# Editing a minibinder against ureidoglycolate hydrolase

The target is ureidoglycolate hydrolase from Chytriomycetaceae, or possibly one domain of it.

Target sequence: MMELRPLTGASFAAFGSVIQIPEPAKDASSVAVYSANQATATKYSPISILASHYPTANSGMPVMPVMSLFVCVPRKLVRKNGKQRFELSIMERHPYTTQSFIPMGLSASNSDTAYIVIVAPSLPLNTAGEDEKPDMSRARAFLAKGNQGVTYGAGVWHSPMVVLGKVSVTFAVLMWVNGVAKDECTEVEVVTEEVEINKFQANL

Starting binder sequence: GNETIKRLIKEFLDPLERGMKAFENSIEYLLKSGKNVDDLIKEQTEDFEEFLEVRTDINARLIKREIKRQKKLKKKKKKKK

A model of the two together, with the target as the first chain:
């Protein structure tokens, strides 16, 4: 059973970065803040570092950054003991690229646009299998607000986005690709894990 | 060869330095708040420990994959000769 926690830069740092105005205040972060465009904008940088680690000597297509859109439908929840739960059975990773998800058209105050981000570290390399697998005993689930996106670090196990509420969420998604499907994504089935969603958090 | 491994190491060290600075700044902010922040400091420290562990493991895996790939290429070059 995964406990659902607020998405914060500090709690997510092992898995990547949160795309948001930094918390706590600017003096307590490593993000620089600038006045820009003749004082009509405030720039916060760097929020995320985007990177490609594809081997340069591999055969295949040139490595390119690609922007995609993901329209994610609200996910089915099950009810157990008067509480709603999401059942997770798939994890994926992008071994050689960061991947960013930026929700479009959402606000922090719109309870119908919350989503869950699920991540896990990998099992130790010296296990018997040669294929990397997520360590589901250390999986973490975060409740994201509409004003938050994420950048997954390269090789970080994550679930498909879990949209809550009644409406689909469109994400702008950025990652590097090299045209070789097995380099770009690894997907595994896991023993079903559950994320408990209380009624108060499900309305965010 | 060596250039890819050097790049991987640099791309590990840069986020590590930023994470360490962010942790230090966060702790200083909490200590200046004038509140009882013991539980928050504990939580931030645990998150920082997880950051170090997971980031180190990710970099180690990337380096091991590159070493394995370079050995495979050397094997193919020997076969051509």
């Amino acid at each position: 059973m995964m406990e659902l926690r607020p998405l914060t830069g500090a709690s997510f740092a092992a898995f990547g970065s949160v795309i948001q105005i930094p918390e706590p205040a600017k003096d307590a972060s490593s993000v620089a803040v600038y006045s820009a465009n003749q004082a009509t904008a405030t720039k916060y940088s760097p929020i995320s570092i985007l990177a490609s680690h594809y081997p340069t000597a591999n055969s295949g297509m040139p490595v390119m950054p690609v922007m995609s859109l993901f329209v994610c439908v609200p996910r089915k929840l099950v009810r157990k003991n008067g509480k709603q739960r999401f059942e997770l059975s798939i994890m994926e990773r992008h071994p050689y690229t960061t991947q960013s998800f930026i929700p479009m058209g959402l606000s922090a105050s719109n309870s119908d646009t919350a989503y869950i981000v699920i991540v896990a570290p990998s099992l130790p390399l010296n296990t018997a299998g040669e294929d990397e697998k997520p360590d589901m005993s250390r999986a973490r689930a975060f409740l994201a607000k509409g004003n938050q996106g994420v950048t997954y670090g390269a090789g970080v196990w994550h679930s498909p986005m879990v949209v809550l509420g009644k409406v689909s969420v469109t994400f702008a998604v950025l990652m590097w690709v090299n045209g070789v499907a097995k380099d770009e994504c690894t997907e595994v089935e896991v023993v079903t894990e559950e994320v408990e969603i209380n009624k108060f958090q499900a309305n965010l | 060869g060596n250039e890819t491994i050097k790049r991987l190491i640099k791309e590990f060290l840069d986020p590590l330095e930023r994470g360490m600075k962010a942790f230090e700044n966060s702790i200083e902010y909490l200590l200046k708040s004038g509140k009882n922040v013991d539980d928050l400091i504990k939580e931030q420290t645990e998150d920082f420990e997880e950051f170090l562990e997971v980031r180190t493991d990710i970099n180690a895996r990337l380096i091991k994959r590159e070493i394995k790939r370079q050995k495979k290429l050397k094997k193919k070059k020997k076969k051509k000769k």

All structures and all statements about binding below come from computation, not from experiment.

## R61E

Binder Arg61, in helix 2, forms a salt bridge with target Glu132, hydrogen-bonds to the target's Leu123 backbone and rests against its Leu125. With glutamate here, predicted affinity falls sharply, and the starting design remains the parent sequence. The mutant cannot be placed reliably on the target, probably because a negative charge now faces Glu132.

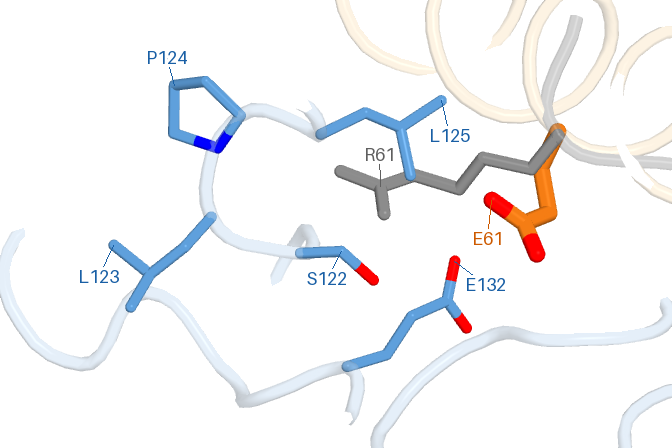
R61E overlaid on the earlier pose, with the old side chain gray, the new one orange and target residues, including Leu123, Leu125 and Glu132, blue. In every panel, a dashed line is a polar contact in that particular model; some don't hold up in repeat predictions, and the text doesn't count them.

## K21I

Binder Lys21, in helix 1, has no lasting contact with the target. Isoleucine raises predicted affinity, and this mutant becomes the parent sequence. Ile21 makes no consistent contact in this model either, leaving the gain unexplained.

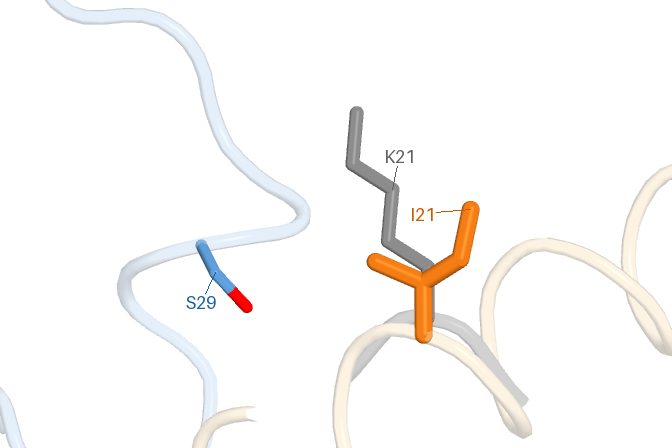
K21I beside target Ser29.

## D47F and I58R

In binder helix 2, Asp47 pairs with target Arg5 and lies against Ala10 and Ser11, while Ile58 grazes target Ala154 and Val156. Predicted affinity rises, and both edits are kept.

Phe47 still covers target Ala10 and Ser11, although binder positions 43 and 47 both lose their salt bridges to Arg5. Arg58 forms a salt bridge with target Glu132 and hydrogen-bonds to Ser122 and the Gly155 backbone. These bonds may outweigh its proximity to the target's positive Arg93, but neither edit is tested alone.

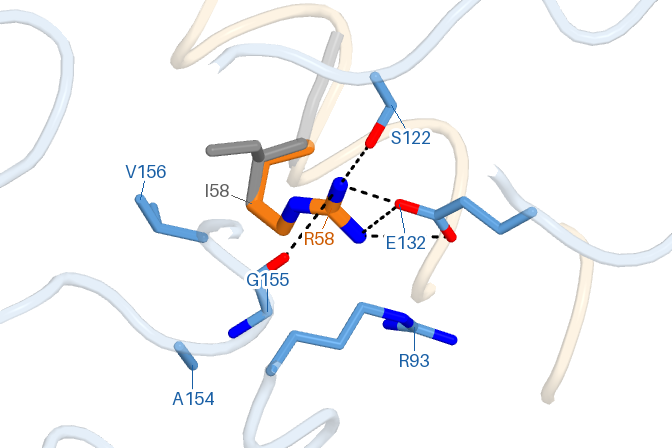
I58R among target Arg93, Ser122, Glu132 and Gly155.

## S26R

Binder Ser26, in helix 1, only brushes target Ala28. Arginine brings a steep fall in predicted affinity and is not adopted. No dependable pose emerges, so contacts cannot show why.

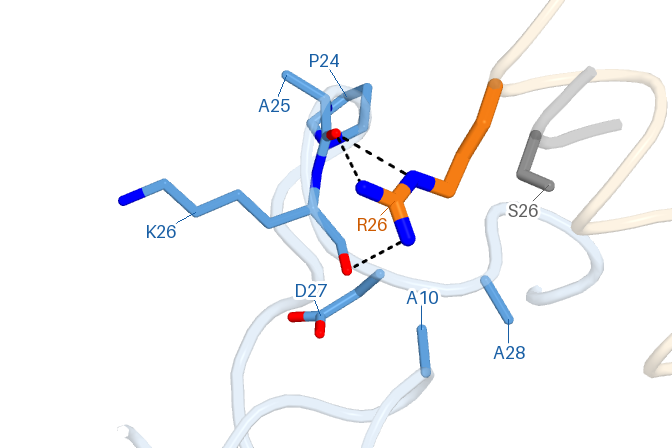
S26R near target Pro24, Ala25 and Ala28.

## S26R, Y29A and E53D

This mutant combines S26R, beside target Ala28, with two other edits. Binder Tyr29 rests on target Pro24 and Ala25, and binder Glu53 forms a salt bridge with target Arg138. Predicted affinity falls far below that of the parent sequence, which is retained. The binding pose is again uncertain. S26R could account for this, since it does the same alone in this background.

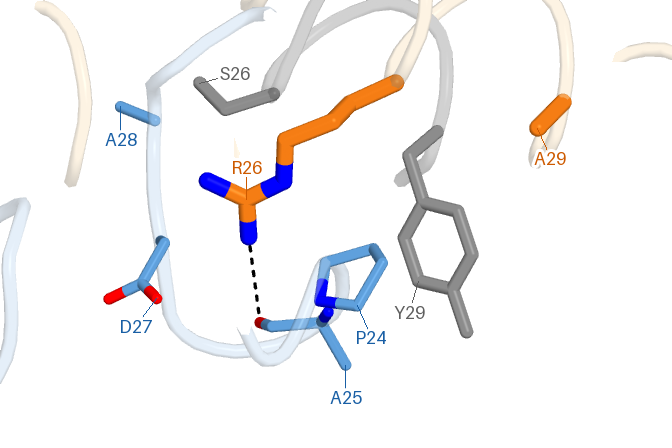
S26R and Y29A near target Pro24, Ala25 and Ala28.

## V37A

Binder Val37, in helix 2, has no regular partner on the target. Predicted affinity holds steady with alanine, and valine stays. Ala37 also lacks contacts, consistent with a position outside the interface.

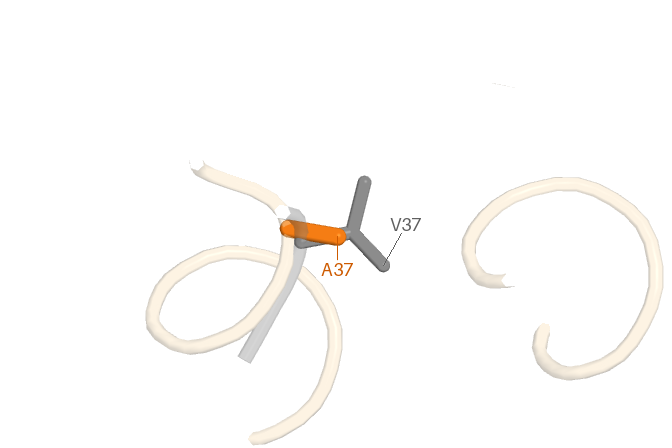
V37A, with no target residue near enough to draw.

## Y29A

Here binder Tyr29, which lies on target Pro24 and Ala25, is shortened on its own. Predicted affinity is essentially unchanged, and the edit is set aside. Ala29 touches the same residues, and binder Leu30 now reaches target Ala25, suggesting that this loop does not need an aromatic partner.

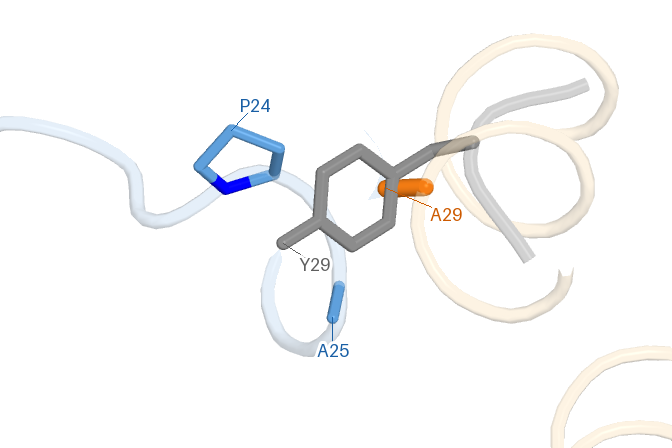
Y29A against target Pro24 and Ala25.

## L73E

Binder Leu73, late in helix 2, makes no persistent target contact. Glutamate leaves predicted affinity about level, so the parent sequence stands. The new charge finds no partner, which probably explains its lack of effect.

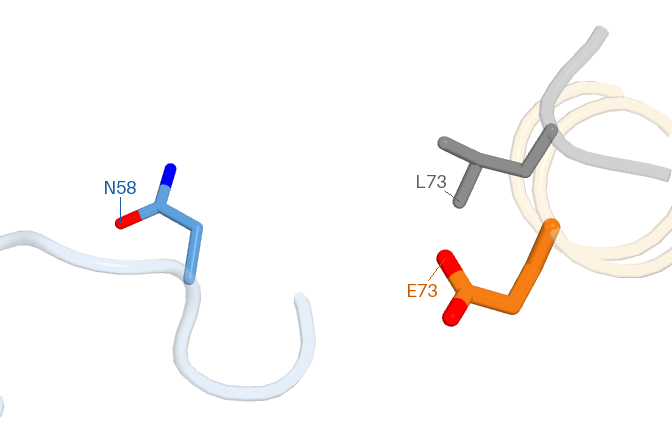
L73E near target Asn58.

## L40K and K64L

In binder helix 2, Leu40 has no stable target contact and Lys64 skims target Leu125. The pair raises predicted affinity and joins the parent sequence.

Lys40 remains unengaged and Leu64 only skims target Leu125, but binder Arg65 gains a hydrogen bond to the target's Pro95 backbone. Leucine may be the better neighbour for a nonpolar residue, though the two edits' contributions cannot be separated.

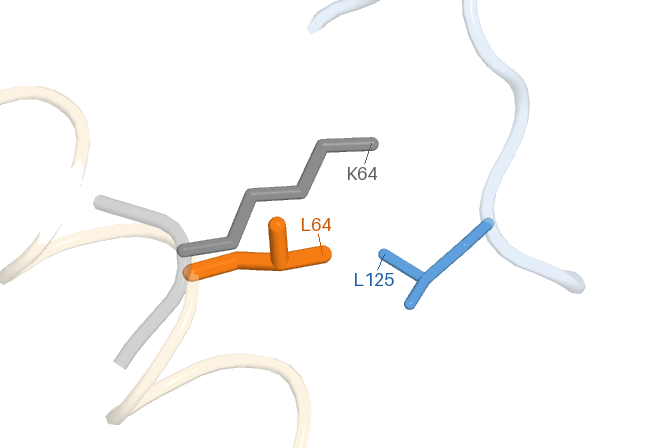
K64L beside target Leu125.

## P15D, S26R and E53D

Binder Pro15, in helix 1, has no consistent target contact, Ser26 brushes target Ala28, and Glu53 pairs with target Arg138. Predicted affinity rises, and all three edits are carried forward.

Asp15 gains no partner, Arg26 lightly touches target Pro24 and Ala28, and Asp53 preserves the salt bridge. Binder Arg7 loses its hydrogen bond to the target's Ser52 backbone. These contacts do not explain the gain, although removing a proline may steady the helix. The earlier losses with S26R evidently depend on the surrounding sequence, which now includes P15D, L40K and K64L.

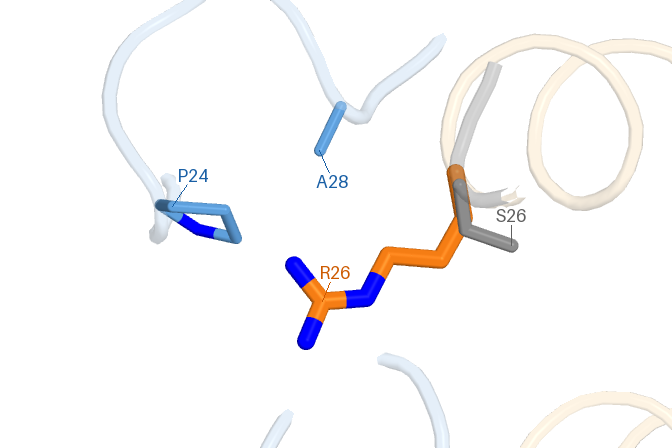
S26R beside target Pro24 and Ala28.

## R61N

Binder Arg61, which engages target Leu123, Leu125 and Glu132, now becomes a shorter, neutral asparagine. Predicted affinity falls, and arginine is retained.

Asn61 hydrogen-bonds to target Glu132 and the Leu125 backbone, but loses the salt bridge and the bond to Leu123. Binder Asp57 and Arg65 gain salt bridges to target Arg138 and Glu132, respectively, while binder Val54, Arg55 and Arg58 each lose a contact. As with R61E, the result suggests that this site favors arginine's reach and positive charge.

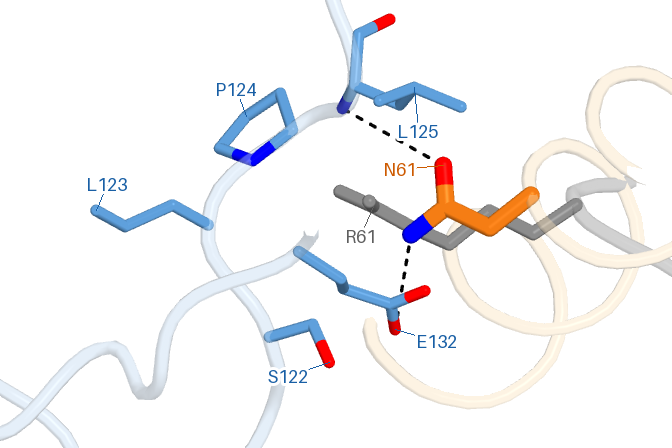
R61N near target Leu123, Leu125 and Glu132.

## T4N

Binder Thr4, early in helix 1, does not reliably touch the target. Asparagine makes little difference to predicted affinity and is not kept. It likewise has no steady contact, so the position seems peripheral.

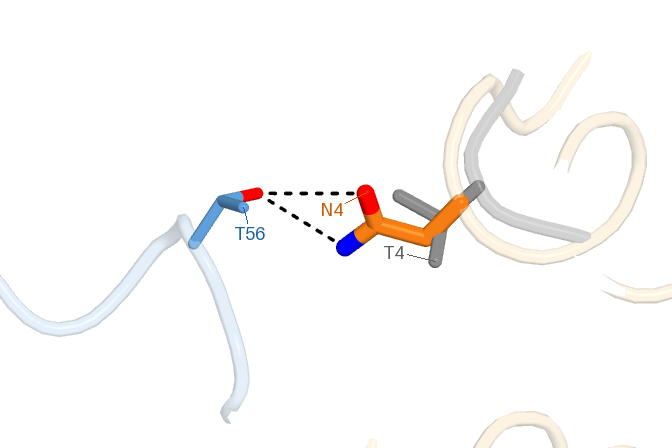
T4N near target Thr56.

## N25D, R55L and R61K

Binder Asn25 hydrogen-bonds to the backbone of target Ser29, and binder Arg55 to that of target Ala13 and Ala14. Binder Arg61 holds target Leu123, Leu125 and Glu132. A large fall in predicted affinity follows, leaving the parent sequence in place.

Asp25 bonds to the backbone of target Ser30 instead, and Leu55 disengages. Lys61 still touches all three of arginine's partners but forms no salt bridge with target Glu132, which binder Arg65 takes up. Binder Arg58 also loses its bond to target Ser122. The missing bridge at position 61 fits the other losses there, but blame cannot be assigned to one edit.

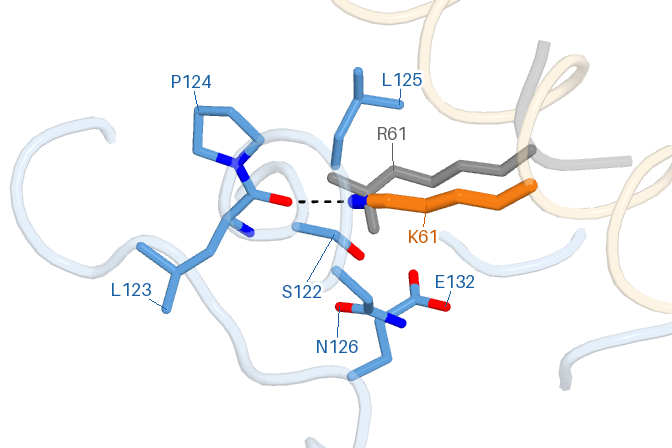
R61K near target Leu123, Leu125 and Glu132.

## Q44H and R55V

Binder Gln44 grazes target Ala10, while Arg55 hydrogen-bonds to the backbone of target Ala13 and Ala14. Predicted affinity hardly moves, and neither edit is adopted.

His44 lightly touches target Ala10 and Lys26, and Val55 merely brushes target Ala14. Binder Arg7 regains its bond to target Ser52, while binder Val54, Arg58 and Arg65 each lose a contact. Arg55's hydrogen bonds appear dispensable, at least alongside His44.

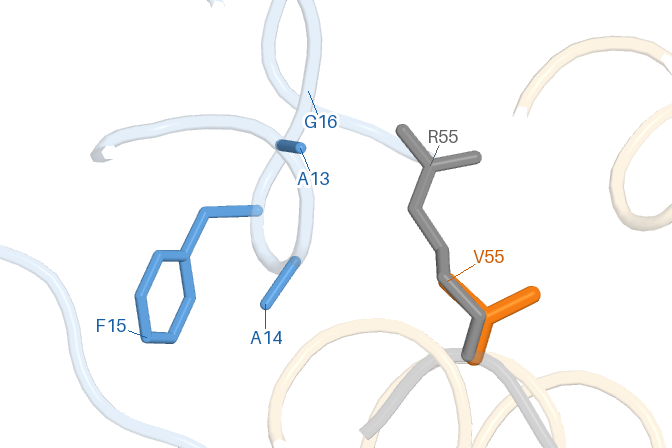
R55V beside target Ala13 and Ala14.

## F47L and E50V

Binder Phe47 covers target Ala10 and Ser11. Binder Glu50 lies against target Ala14 and Phe15 and forms a salt bridge with Arg140. This mutant lowers predicted affinity and is discarded.

Leu47 keeps both contacts, whereas Val50 only grazes target Ala14, and binder Val54 slips off target Phe15. Losing glutamate's charge and reach is the likelier cause, though it is not isolated.

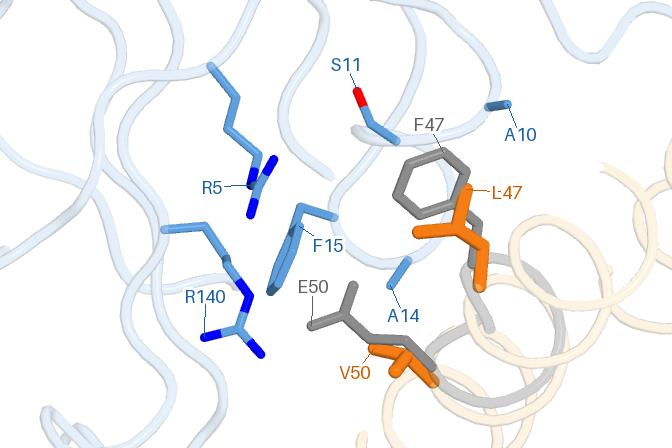
F47L and E50V near target Ala10, Ser11, Ala14, Phe15 and Arg140.

## V37A and A60L

Neither Val37 nor Ala60, both in binder helix 2, has a lasting target contact. Predicted affinity stays much the same, as does the parent sequence. Neither replacement engages the target, so side-chain size probably matters little here.

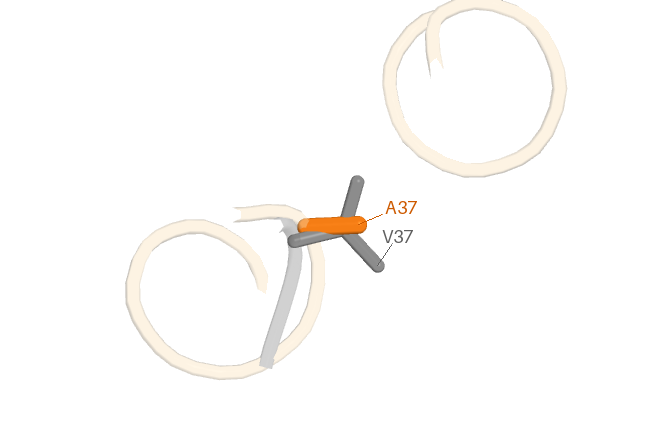
V37A, with no target residue in drawing range.

## The resulting design

The best design carries P15D, K21I, S26R, L40K, D47F, E53D, I58R and K64L. Its predicted affinity is far above that of the starting binder, and its interface is modelled with confidence.

Final binder sequence: GNETIKRLIKEFLDDLERGMIAFENRIEYLLKSGKNVDDKIKEQTEFFEEFLDVRTDRNARLILREIKRQKKLKKKKKKKK

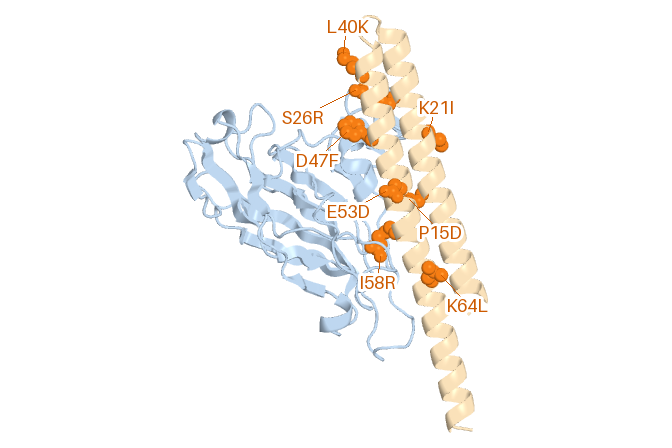
The final complex, with the target pale blue, the binder pale orange and the altered side chains as orange spheres.

## What the predictions favor

Binder helix 2 carries most of the interface. The clearest preference is for arginine at position 61, reaching target Glu132 and the Leu123 backbone, with a second arginine at 58 joining that polar network. Acidic side chains at binder positions 50 and 53 suit target Arg140 and Arg138. Nonpolar binder Phe47, Phe51 and Val54 cover the target helix from Ala10 to Phe15, while binder Leu62, Arg65 and Arg69 meet target His53, Tyr96 and Pro55, respectively. In helix 1, the predictions favor isoleucine at 21, which rests on target Ser30 in the final model, and tolerate alanine at 29.

They argue against an acidic or short neutral residue at binder position 61 and, less directly, against lysine there or valine at 50. Arginine at 26 calls for caution, since it is accommodated in only one of the sequences tried.